Q: What surface of the target does the binder cover?

A: The target is an IS30 family transposase from Gammaproteobacteria, possibly just one domain of it. The surface in question spans a beta strand, a nearby helix and adjoining loops. The binder is a nanobody, with binding loops CDR1, CDR2 and CDR3. All structures and binding changes here are computed predictions, not observations.

Q: These are the sequences, each numbered consecutively rather than by an antibody scheme.

Target: MKNRVSIDDRPDIVDDKSRSGDWEIDSVIGKGHSGALVTIVERVTKYTVSAQVNSKSAADVTKATINLLNPFKDIVHTITADNGKEFSYHEKISQALSAEVYFAHPYSSWERGVK

Starting binder: QVQLQESGGGLVAAGGSLRLSCAASGNTSSILMMGWYRQAPGKERELVASIYINGRTNYADSVKGRFTISRDNAKNTVYLAMASLKPEDTAVYYCAALGGSADVTTGNLEELYNYWGQGTQVTVSS

Predicted complex (target, then binder):
């Protein structure tokens, strides 16, 4: 994944949960079942948006992410994701939402925080 | 769940002012955004103003400069101060909130609002 920004570079205010507008994104990819679910959670309020997509492709996940967060683009500060290939177009997400995208270290679920 | 209660509607002469209130109760810590919508007879419901938890506001072009949305976090209450009212402002005004979760395939802001008040009538006489 090109140009990924590590969670280590994420501002401390995101960990503090002292503001709204810091989101976590997850995609649940059901191999052997059609489609995938993109889920995005605001870290402070636990407000959750989700959309079913036809595939786990980077294109489908990117479109869904932008569509889901577009109503909030003026207050989206950061988006934190795991290192799935479906997030390969993270720079497009960042541009569309004027937001910083950060990535967890491989196989480290503690970096995403407790939901 | 979140419950919303509007108040402050009524009859007012053109050029007059009103202040609507929307009190939120229940799981209010889950609310990301609140707003006011209105629906005039025979028209589709339209956004009037919205306010995010961080204080950012948006207004419909038709009310900019005349209406002000504000929030009192201690009371979980959102206000709509309406000035220079016109007969075309006559409508039922609904308070709405975004909170909890939404399952959407495309983002339309109105469709994302999942809590709605019962509405309060505003009538502006000429």

The first step changes the binder's leucine 112 to tryptophan, in CDR3. What happens?

A: The starting design has no reliable placement on the target, so Leu112 has no known partners. The substitution is expected to hurt. The variant cannot be placed either, leaving the loss unexplained.

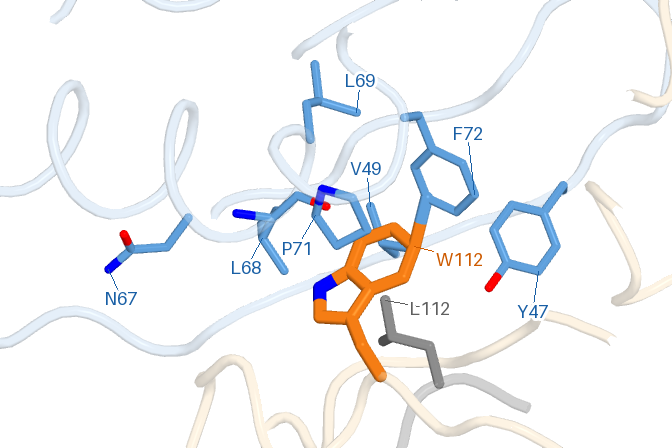
Leucine 112 to tryptophan near target Tyr47, Leu68 and Phe72, with the old side chain gray, the new one orange and target residues blue. These views use one predicted model apiece and draw its polar contacts as dashes; the text counts only contacts that most of the models share.

Q: What about threonine 105 to aspartate, also in CDR3?

A: Thr105 likewise has no established contacts. Adding this negative charge gives a predicted loss, with no dependable pose to show why.

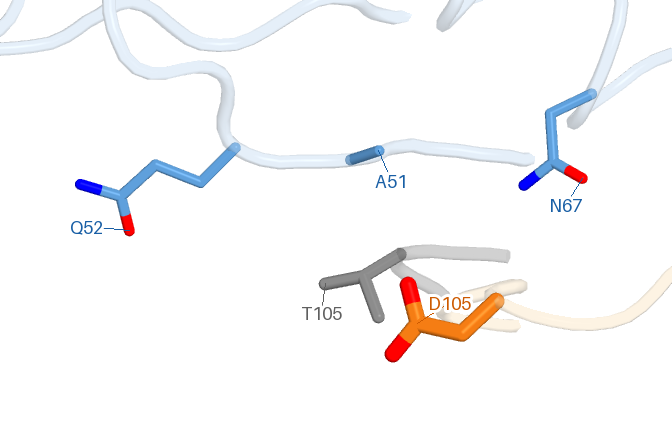
Threonine 105 to aspartate, with target Ala51, Gln52 and Asn67.

Q: And alanine 102 to leucine, in the same loop?

A: Ala102's partners are unknown at this stage. The variant is less likely to bind, by the model, and its position remains uncertain.

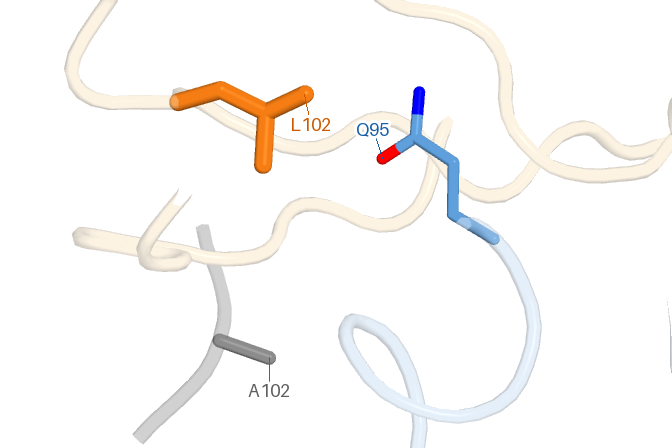
Alanine 102 to leucine near target Gln95, with the old binder overlaid on the new pose.

Q: Next come serine 29 to glutamate and leucine 32 to tyrosine in CDR1, with tyrosine 52 to serine in CDR2.

A: None has contacts that can be trusted. Together the substitutions leave predicted binding about level, with no settled pose, so the starting design stays.

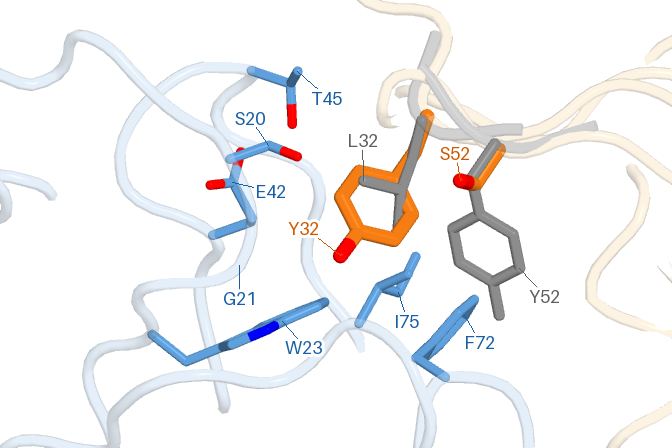
Leucine 32 to tyrosine and tyrosine 52 to serine, with target Trp23, Glu42, Thr45 and Phe72.

Q: What does tyrosine 52 to phenylalanine do alone?

A: It removes a hydroxyl from a residue with no defined partner. The model sees little difference, and still finds no convincing placement.

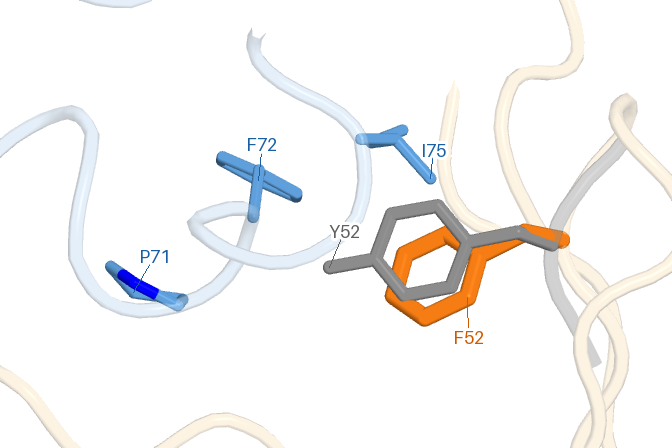
Tyrosine 52 to phenylalanine, with target Pro71, Phe72 and Ile75.

Q: How does leucine 98 to isoleucine fare, in CDR3?

A: Leu98 has no assignable contacts. The result is a large predicted gain, and this becomes the best design so far. The binder now has a credible pose, with Ile98 against the target's Tyr47 and Phe72. Both side chains are hydrophobic and equal in size, so shape probably matters: isoleucine branches nearer the backbone, which may suit the loop or the space beside those rings.

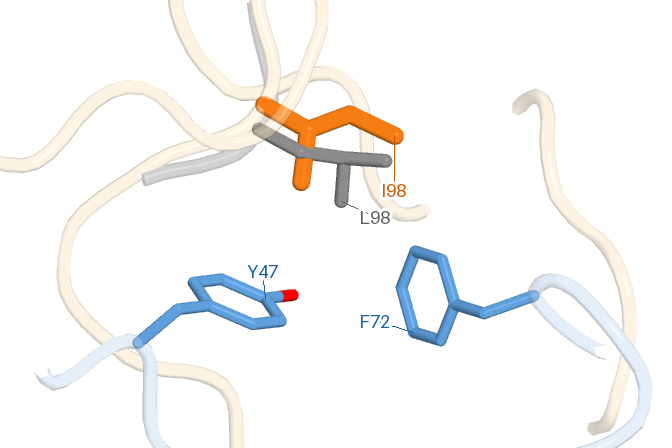
Leucine 98 to isoleucine, with target Tyr47 and Phe72.

Q: On that design, what about isoleucine 53 to alanine in CDR2, plus glycine 107 to tyrosine and leucine 109 to alanine in CDR3?

A: Ile53 rests on the target's Ser20 and Thr45, Gly107 grazes its Pro71, and Leu109 lies against its Pro71 and Phe72. The combination is expected to help, and all three carry forward.

Tyr107 packs against the target's Ala51, Asn67 and Leu68, while Ala53 only brushes Ser20 and Ala109 only brushes Pro71. The binder's Leu32 gains contact with target Thr45, and its Tyr52 meets target Asp74 and hydrogen-bonds to the Pro71 backbone. The new ring may cover the helix while the smaller side chains let the binder settle, but no substitution can be credited individually.

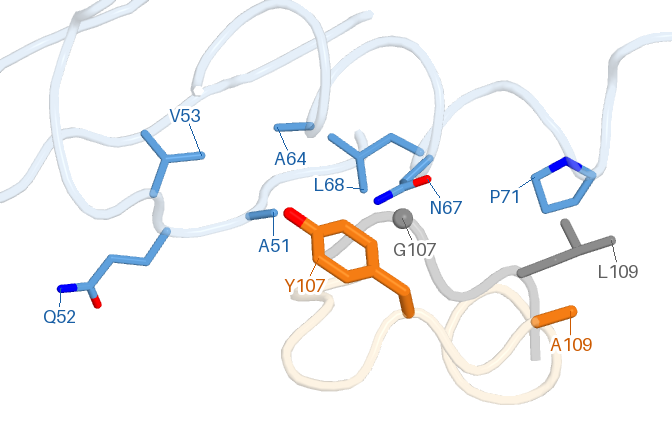
Glycine 107 to tyrosine and leucine 109 to alanine near target Asn67, Leu68 and Pro71, with the old binder overlaid on the new pose.

Q: And alanine 102 to valine?

A: Ala102 touches the target's Tyr47 and forms backbone hydrogen bonds with its Thr48 and Ser50. Predicted binding hardly moves, so alanine stays. Valine keeps those interactions and reaches target Val49, but the binder's Arg56 and Ser101 lose their packing on target Asp74 and Thr48, respectively. These changes may cancel, and the backbone pairing works with either side chain.

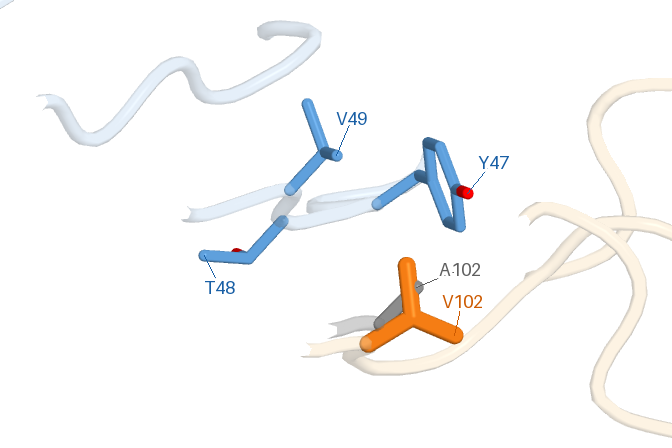
Alanine 102 to valine, with target Tyr47, Thr48 and Val49.

Q: What happens with isoleucine 98 to tryptophan?

A: Ile98 sits against the target's Tyr47 and Phe72. The variant is far less likely to bind, by the model, and no longer has a reliable pose. Tryptophan's double ring is probably too bulky for this spot.

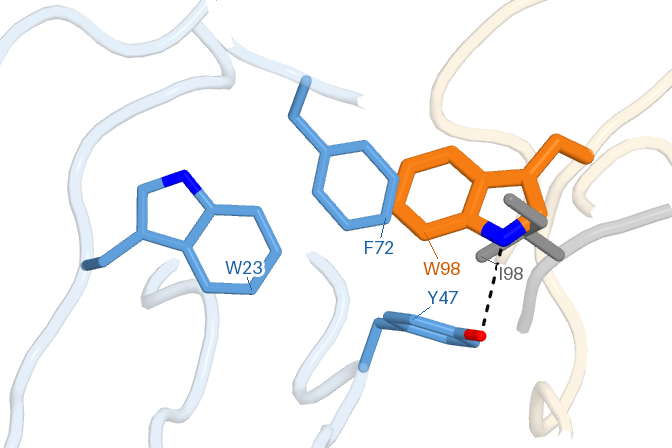
Isoleucine 98 to tryptophan, with target Trp23, Tyr47 and Phe72.

Q: Leucine 112 to tryptophan comes up again, now on the best design so far. What follows?

A: Here Leu112 contacts the target's Pro71 and Phe72, and its backbone hydrogen-bonds to Tyr47. This time there is a predicted gain, and the substitution is kept.

Trp112 preserves those interactions, packs on target Leu68 and hydrogen-bonds to that residue's backbone, presumably through its ring NH. The binder's Tyr52 loses target Asp74, and its Tyr107 loses target Ala51. The contrast with the first step suggests that tryptophan pays off only once the loop is seated beside this hydrophobic patch.

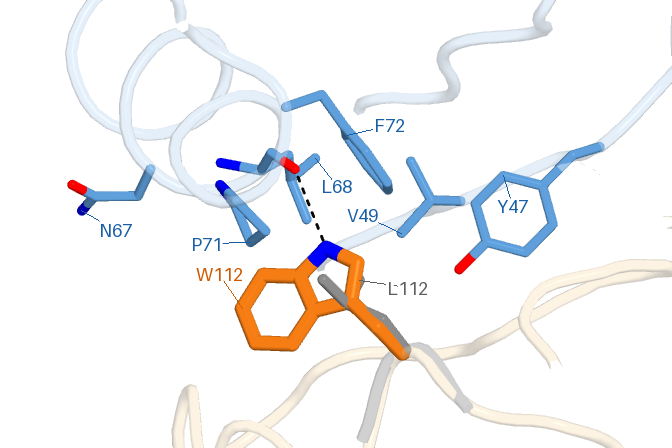
Leucine 112 to tryptophan, with target Tyr47, Leu68, Pro71 and Phe72.

Q: What about glycine 99 to lysine, in CDR3?

A: Gly99 makes only glancing contact with the target's Tyr47. Lysine is expected to hurt. It too just skims Tyr47, and the binder's Ala102 loses its packing there. New contacts appear elsewhere: binder Ser30 meets target Thr45, and binder Asn54 and Arg56 hydrogen-bond to the target backbone at Ser20 and Asp74, respectively. These evidently do not compensate, perhaps because the loop needs glycine's flexibility.

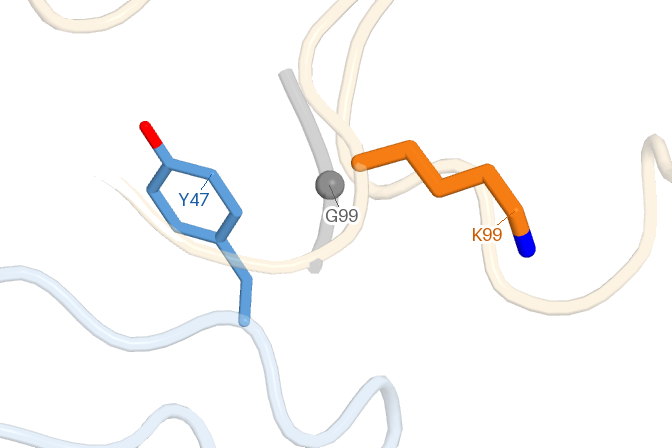
Glycine 99 to lysine, with target Tyr47.

Q: And glycine 99 to glutamine?

A: Replacing the same light touch on Tyr47 brings a large predicted loss. Gln99 holds no lasting contact with the target, although the binder's Trp112 gains target Val49. With charged and neutral replacements both faring worse, size or backbone shape seems a likelier cause than charge. The contacts do not explain why glutamine costs more.

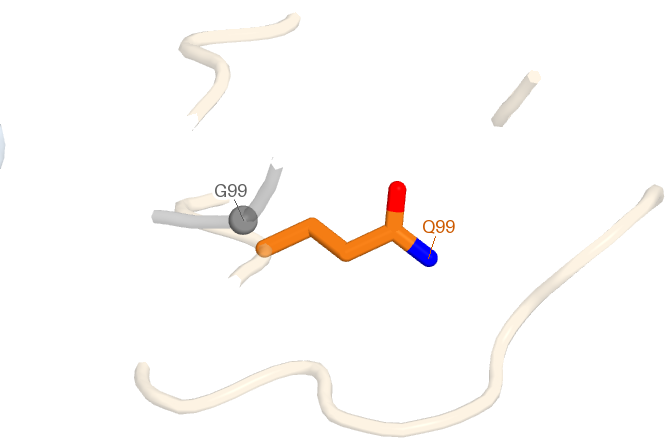
Glycine 99 to glutamine, with the old binder overlaid on the new pose and no target residue near enough to draw.

Q: Now tyrosine 52 to phenylalanine comes with isoleucine 98 to glycine and, also in CDR3, aspartate 103 to threonine. What results?

A: Tyr52 hydrogen-bonds to the target's Pro71 backbone and leans on its Phe72 and Ile75. Ile98 contacts target Tyr47 and Phe72, and Asp103 hydrogen-bonds to target Ser50. The predicted outcome is essentially unchanged, and the set is not adopted.

Phe52 keeps the packing without the hydrogen bond, Gly98 and Thr103 barely reach Tyr47 and Ser50, respectively, and binder Ser101 leaves target Thr48. The contacts do not explain why these losses cost so little. Position 98 may depend more on avoiding an awkward shape than on filling space, though the accompanying substitutions could mask a penalty.

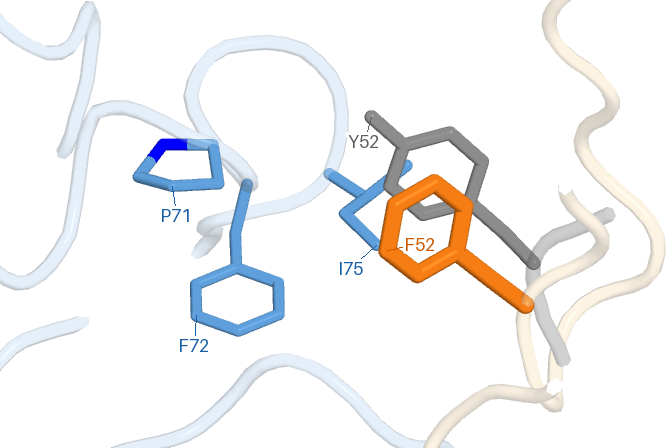
Tyrosine 52 to phenylalanine, with target Pro71, Phe72 and Ile75.

Q: How about serine 101 to asparagine, in CDR3?

A: Ser101 lies against the target's Thr48. Asparagine is expected to hurt badly, and the pose becomes uncertain. The binder's neighbouring Gly100 and Ala102 pair with the target strand through their backbones, so a larger side chain may disturb that close alignment.

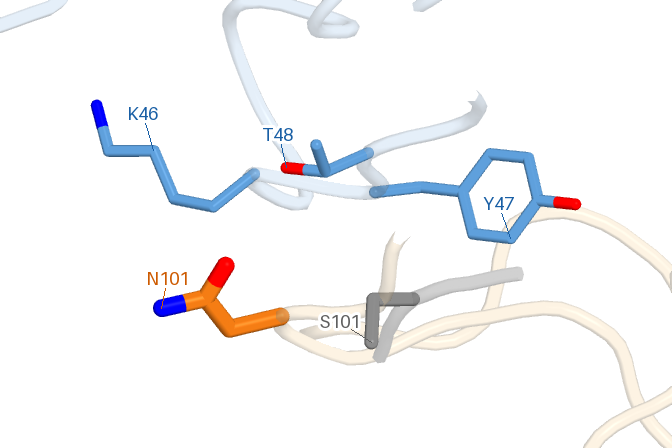
Serine 101 to asparagine near target Lys46, Tyr47 and Thr48, with the variant overlaid on the earlier pose.

Q: What of isoleucine 31 to histidine in CDR1, together with tyrosine 52 to phenylalanine and isoleucine 98 to tyrosine?

A: Ile31 grazes the target's Thr45, while Tyr52 and Ile98 have the contacts just described, around Pro71, Phe72, Ile75 and Tyr47. By the model, this variant is much less likely to bind, and it has no trustworthy placement. Tyr98 is a plausible cause, given tryptophan's result there and the earlier tolerance of Phe52, but this step cannot separate the three.

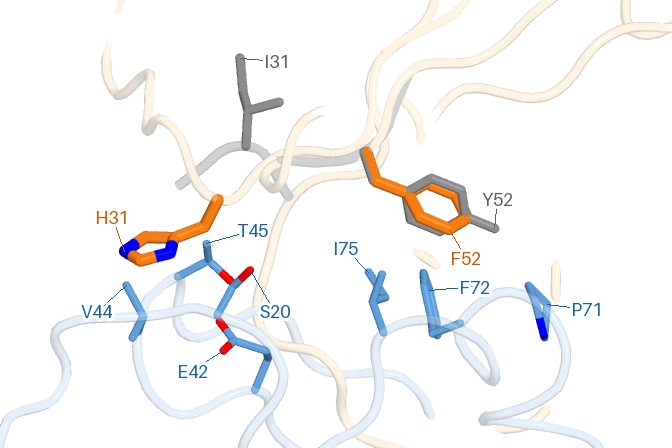
Isoleucine 31 to histidine and tyrosine 52 to phenylalanine near target Thr45, Pro71 and Phe72, with the variant overlaid on the earlier pose.

Q: Which design is best overall?

A: The one carrying Ala53, Ile98, Tyr107, Ala109 and Trp112. It shows a large predicted gain over the start, with a confidently modelled interface.

Final binder: QVQLQESGGGLVAAGGSLRLSCAASGNTSSILMMGWYRQAPGKERELVASIYANGRTNYADSVKGRFTISRDNAKNTVYLAMASLKPEDTAVYYCAAIGGSADVTTYNAEEWYNYWGQGTQVTVSS

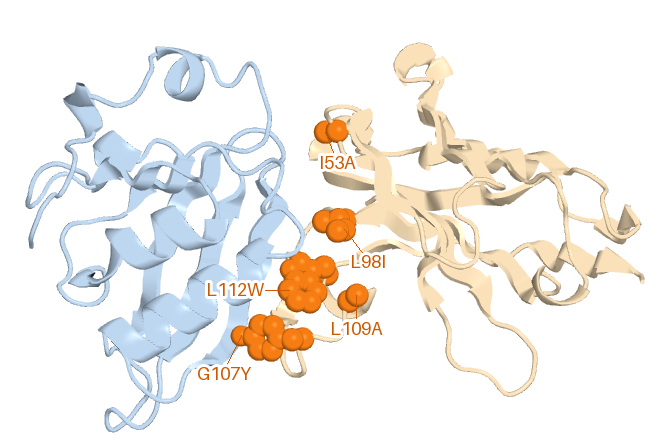
The whole final complex, with the target pale blue, the binder pale orange and side chains that differ from the start as orange spheres.

Q: What does this target want from a binder?

A: The predictions favor a CDR3 that runs along the target strand, with the backbones of Gly100, Ala102 and Val104 hydrogen-bonding to target Thr48 and Ser50. They favor glycine at 99, serine at 101 and a small residue, alanine or valine, at 102.

Beside that strand, they favor hydrophobic cover. The binder's Ile98 and Leu32 meet target Tyr47 and Phe72, with Leu32 also reaching Trp23, Glu42 and Thr45. Binder Met33 and an aromatic ring at 52 add to the packing on Phe72. Trp112 covers target Leu68, Pro71 and Phe72, and Tyr107, introduced alongside the two alanines, covers Asn67 and Leu68. Binder Arg56 forms a salt bridge with target Asp74, though its value is untested, while the side-chain hydrogen bonds of Tyr52 and Asp103 appear dispensable in the combination tried.

The predictions disfavor large aromatics or the original leucine at 98, long side chains at 99 and asparagine at 101.